The target is a DUF1987 domain-containing protein from Bacteroidota.

Target sequence: MERMHLTATAKTPEVIFDAEKGMISLKGRSIPEHTVEFYRPLHEWISEYGQNPQTFTTIEIFVEYYNTSSSKSILDLFKRIEGIHKLGHDMVVQWYYEEDDEALLESGEEYQSMVDIPFELISVPVDDDDDDDDDDE

Starting antibody Fv, numbered sequentially along each chain: VH: QVQLVQSGAEVKKPGASVKVSCKASGYPFNSFRRNWMRQAPGQGLEWMGWIIHSYGTAKYADKFQGRVTFTLDTSISTAYMELSRLRSDDTAVYYCAREDITKNEFEYWGQGTLVTVSS VL: DVVMTQSPLSLPVTLGQPASISCRSSQSLKRSSLNTYFHWYLQKPGQSPQLLIYKVSNRASGVPDRFSGSGSGTDFTLKISRVEAEDVGVYYCMQDRIDLYTFGQGTKLEIK

Every structure and outcome here is a computational prediction, and none comes from an assay.

The first trial makes the heavy-chain swap N104L in CDR-H3 and comes out ahead in the prediction. The asparagine has no stable contact, whereas leucine rests against target V92, P118, F119 and E120, probably suiting this largely nonpolar patch. Heavy-chain I101 leaves the patch for target F56. This design becomes the template, the base for further swaps.

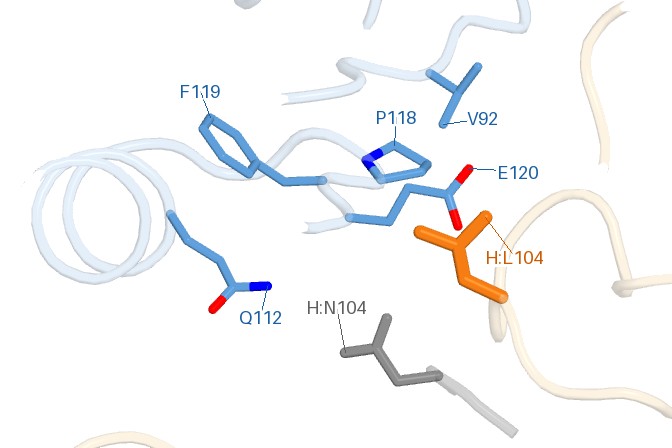
Heavy-chain N104L, old side chain gray and new orange, with target V92, P118, F119 and E120 in blue. Here and below, any dashes link polar atoms that lie close in one sampled model; a bond that most other predictions lack is treated as absent in the text.

Heavy-chain Y27F in CDR-H1 with light-chain S32N in CDR-L1 comes out behind the template in the prediction. Neither aromatic ring touches the target consistently. The serine hydrogen-bonds to target E109, which asparagine only grazes, so that lost bond may contribute.

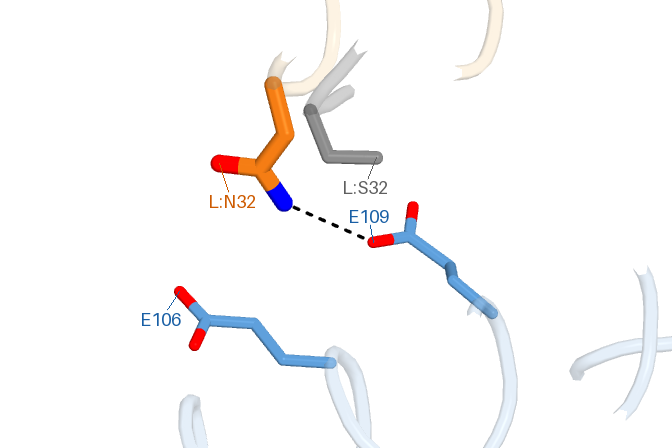
Light-chain S32N beside target E106 and E109.

Pairing heavy-chain Y27M with light-chain D99T in CDR-L3 puts the design far behind in the prediction. In the template, the tyrosine has no regular partner, while the aspartate hydrogen-bonds to target S123 despite the like charge of nearby target E99. The variant cannot be placed reliably on the target, so its contacts are unknown.

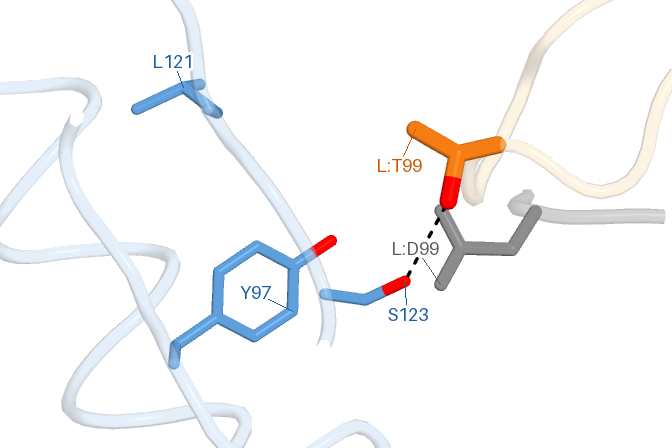
Light-chain D99T with target Y97, L121 and S123.

Next, heavy-chain Y27I joins light-chain R31Y in CDR-L1, and the pair comes out far behind in the prediction. The arginine forms a salt bridge with target E102 and lies along target L105 and E109. No trustworthy pose emerges, but removing a positive charge from this acidic helix is a plausible cost.

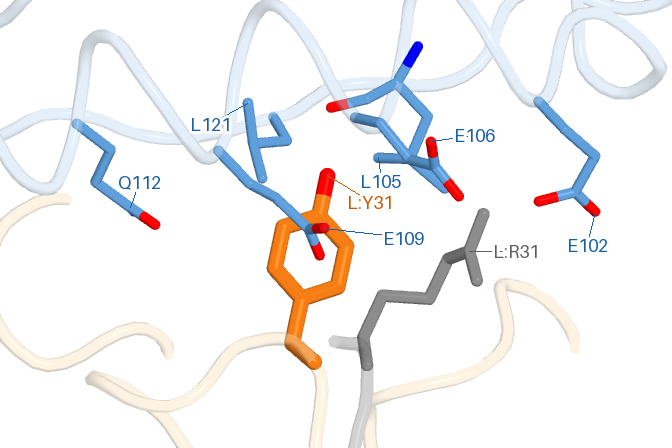
Light-chain R31Y, laid onto the template's pose, near target E102, L105 and E109.

With heavy-chain Y55F in CDR-H2 and light-chain D96N in CDR-L3, the design comes out behind in the prediction. Phenylalanine keeps the tyrosine's packing against target K27, F62 and Y96 and adds target E60, while light-chain position 96 has no lasting contact in either form. Heavy-chain L104, however, loses target P118 and F119, suggesting an indirect cost.

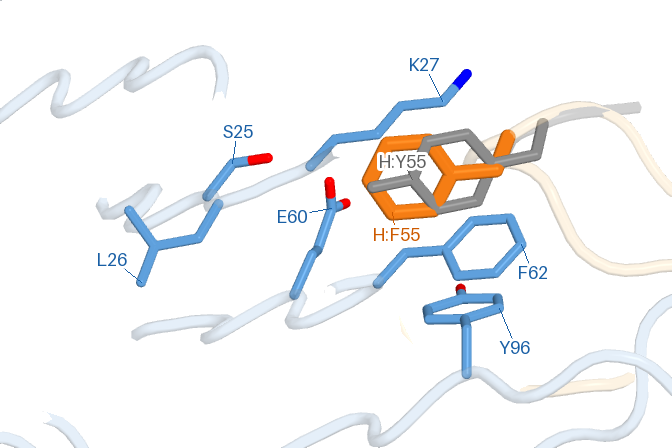
Heavy-chain Y55F among target K27, E60, F62 and Y96.

Heavy-chain L104F plus light-chain R31G lands far behind in the prediction, with no dependable pose. The larger ring may fit poorly where leucine meets target V92 and P118, and glycine has no side chain to replace the arginine's salt bridge and packing. Either swap could be responsible.

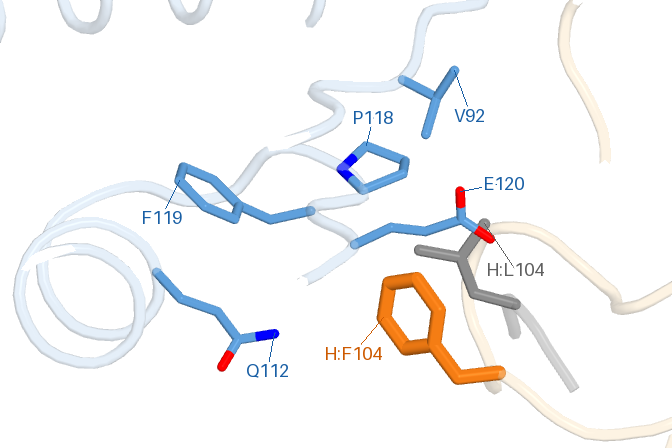
Heavy-chain L104F with target V92, P118, F119 and E120.

Two light-chain swaps, S32P and D99N, come out far behind in the prediction. The original residues hydrogen-bond to target E109 and S123, respectively. Proline lacks the hydroxyl and constrains the backbone, and asparagine removes a charge, but the variant's placement is too uncertain to show what matters.

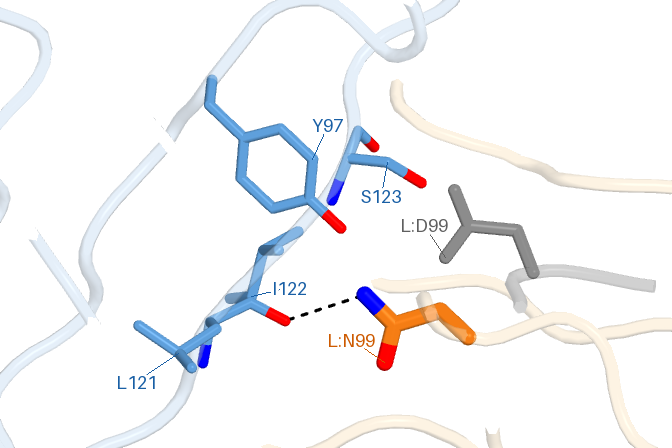
Light-chain D99N near target Y97, L121, I122 and S123.

The trial of heavy-chain Y55R with light-chain D99E comes out behind in the prediction. Arginine trades the ring's packing on target K27, F62 and Y96 for a salt bridge with target E60. Glutamate still hydrogen-bonds to target S123 and also reaches target Y97, L121 and I122. But the pose shifts, and heavy-chain S31 loses its hydrogen bonds to target T58 and Q94. The new contacts apparently fail to repay those given up.

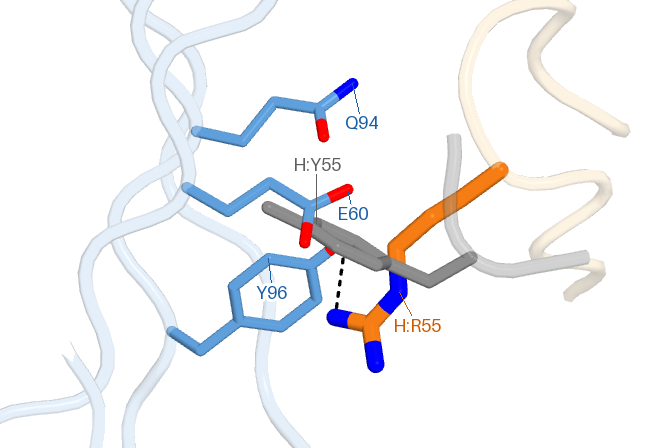
Heavy-chain Y55R, with the old binder laid onto the new pose, near target E60, Q94 and Y96.

Combining heavy-chain L104H and light-chain S32T leaves the design behind in the prediction. Histidine keeps none of the leucine's packing, and heavy-chain I101 returns to that patch. Threonine loses the serine's bond to target E109 and only brushes target E106. The patch seems to prefer leucine to a polar residue, though this pair cannot isolate that effect.

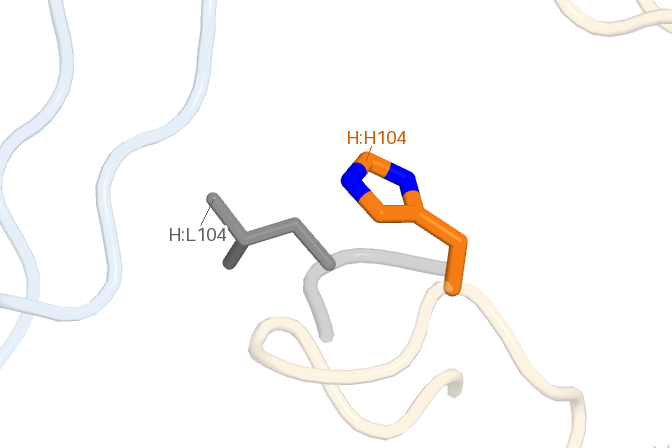
Heavy-chain L104H, with the old binder laid onto the new pose and no target residue close enough to draw.

Heavy-chain T57M in CDR-H2 and I101L in CDR-H3 together come out far behind in the prediction. Methionine settles against target Y96 and V124, where threonine makes little contact. Leucine keeps the isoleucine's contact with target F56 but exchanges target D90 for P118. Elsewhere, heavy-chain L104 loses target P118 and heavy-chain Y55 loses target F62. These modest changes do not readily explain so large a setback.

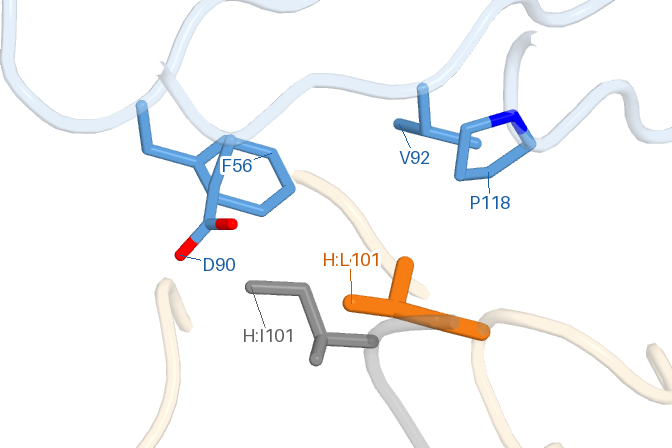
Heavy-chain I101L with target F56, D90, V92 and P118.

When heavy-chain CDR-H2 takes S54K and T57D, the design comes out far behind in the prediction. The serine hydrogen-bonds to target E60, and the threonine skims target S123, V124 and P125. Lysine may be too long here, or aspartate too polar for its neighbours, but without a credible pose both ideas remain guesses.

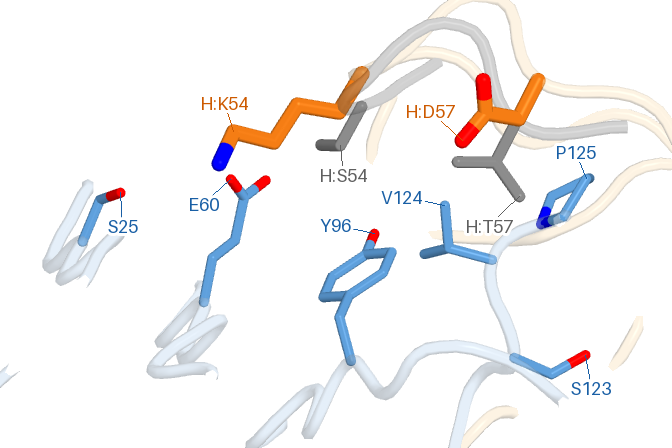
Heavy-chain S54K and T57D, laid onto the template's pose, near target E60, Y96, S123 and V124.

Heavy-chain R33K in CDR-H1 and I52K in CDR-H2 come out ahead in the prediction. Heavy-chain K33 preserves the arginine's salt bridge with target E120 and adds packing against target I122. Where isoleucine hardly reaches the target, heavy-chain K52 forms a salt bridge with target E60, hydrogen-bonds to target Q94 and Y96, and leans on target I122. Its long stem and charged tip seem well matched to this mixed surface, although the two swaps share the credit. Both enter the template.

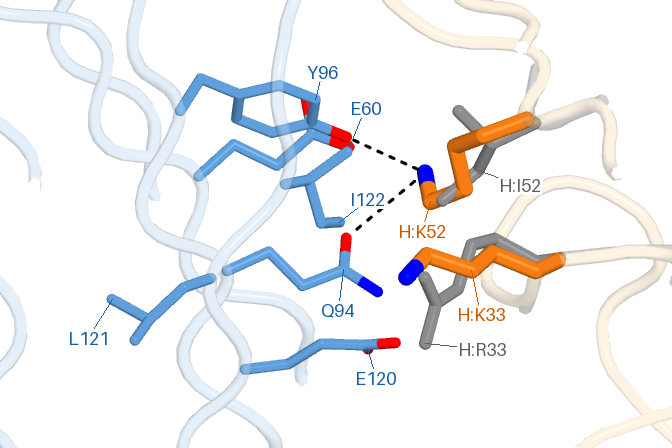
Heavy-chain R33K and I52K with target E60, Q94, Y96, E120 and I122.

Heavy-chain T102W in CDR-H3 with light-chain Y37H in CDR-L1 falls far behind the updated template in the prediction. The threonine sits against target P118, while the tyrosine has only glancing contact with target Q112 and L121. Tryptophan may be too bulky, but there is no reliable pose to check.

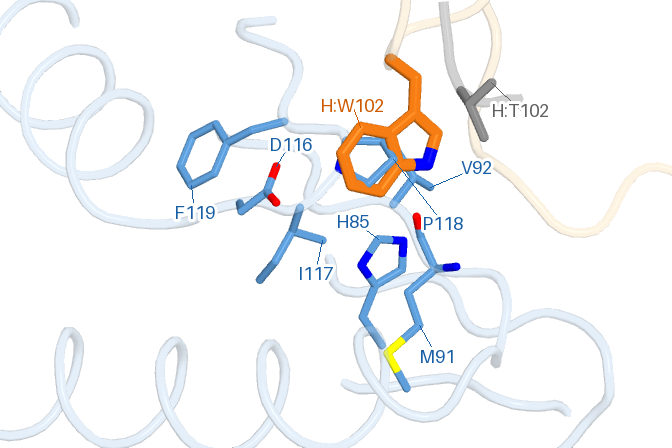
Heavy-chain T102W, laid onto the template's pose, near target V92, I117, P118 and F119.

The neighbouring heavy-chain swaps S31D and F32L in CDR-H1 come out behind in the prediction. Aspartate keeps the backbone bond to target Q94 but loses the serine's bond to target T58 and brings a negative charge near target E60. Leucine gives up the ring's packing against target F56 and V92, and heavy-chain K52 loses its salt bridge. Repulsion and looser packing probably both count.

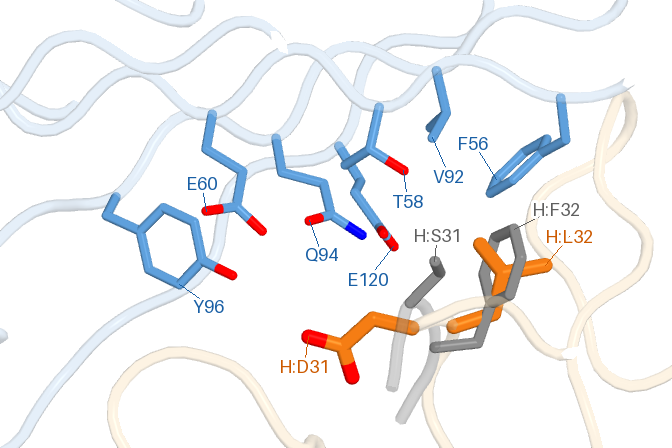
Heavy-chain S31D and F32L with target F56, T58, E60, V92 and Q94.

Heavy-chain T57L, paired with light-chain Y101I in CDR-L3, comes out ahead in the prediction. In this template the threonine hydrogen-bonds to the backbone of target S123, and leucine replaces that bond with packing against target Y96 and V124. Light-chain position 101 has no persistent contact before or after. The new packing may help, but methionine reaches the same residues in a trial that falls far behind, with a different partner swap and template, so these contacts alone do not explain the gain. Both swaps are kept.

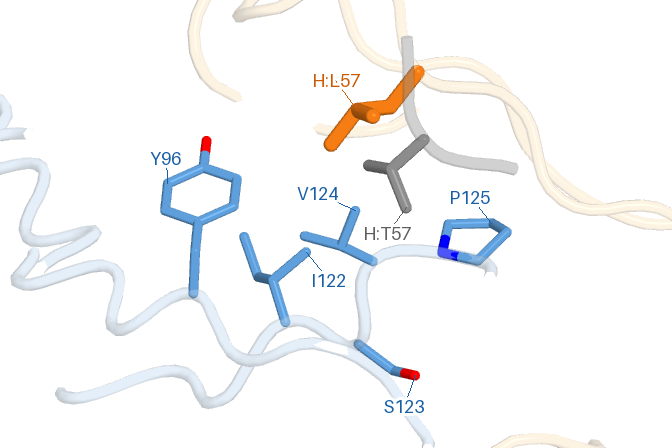
Heavy-chain T57L beside target Y96, S123, V124 and P125.

The resulting design is the best overall and comes out far ahead of the start in the prediction, with a confidently modelled interface. It carries heavy-chain R33K, I52K, T57L and N104L, plus light-chain Y101I.

Final design: VH: QVQLVQSGAEVKKPGASVKVSCKASGYPFNSFKRNWMRQAPGQGLEWMGWIKHSYGLAKYADKFQGRVTFTLDTSISTAYMELSRLRSDDTAVYYCAREDITKLEFEYWGQGTLVTVSS VL: DVVMTQSPLSLPVTLGQPASISCRSSQSLKRSSLNTYFHWYLQKPGQSPQLLIYKVSNRASGVPDRFSGSGSGTDFTLKISRVEAEDVGVYYCMQDRIDLITFGQGTKLEIK

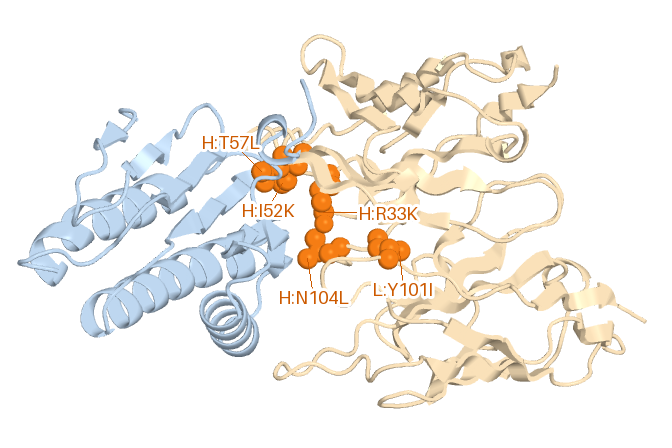
The final complex, with the target pale blue, the binder pale orange and side chains that differ from the start as orange spheres.

Against this target, the predictions favor heavy-chain packing across the strands, with positive charges placed beside acidic residues. The clearest preference, and the only one tested alone, is leucine at heavy-chain 104, against target P118, F119 and E120. The favored design also has lysines at heavy-chain 33, 52 and 59, facing target E120, E60 and E99, respectively. Aromatic heavy-chain Y27, F32, W50 and Y55 and aliphatic L57 and I101 supply packing, while small heavy-chain S31 and S54 supply hydrogen bonds. The predictions likewise favor keeping light-chain R31 and S32 by the acidic helix, and light-chain D99 by target S123.

What they disfavor is less certain, because it comes from paired swaps: an acid near target E60, histidine or phenylalanine at heavy-chain 104, a bulky ring at heavy-chain 102, loss of the charge at light-chain 31, and new contacts that displace established ones.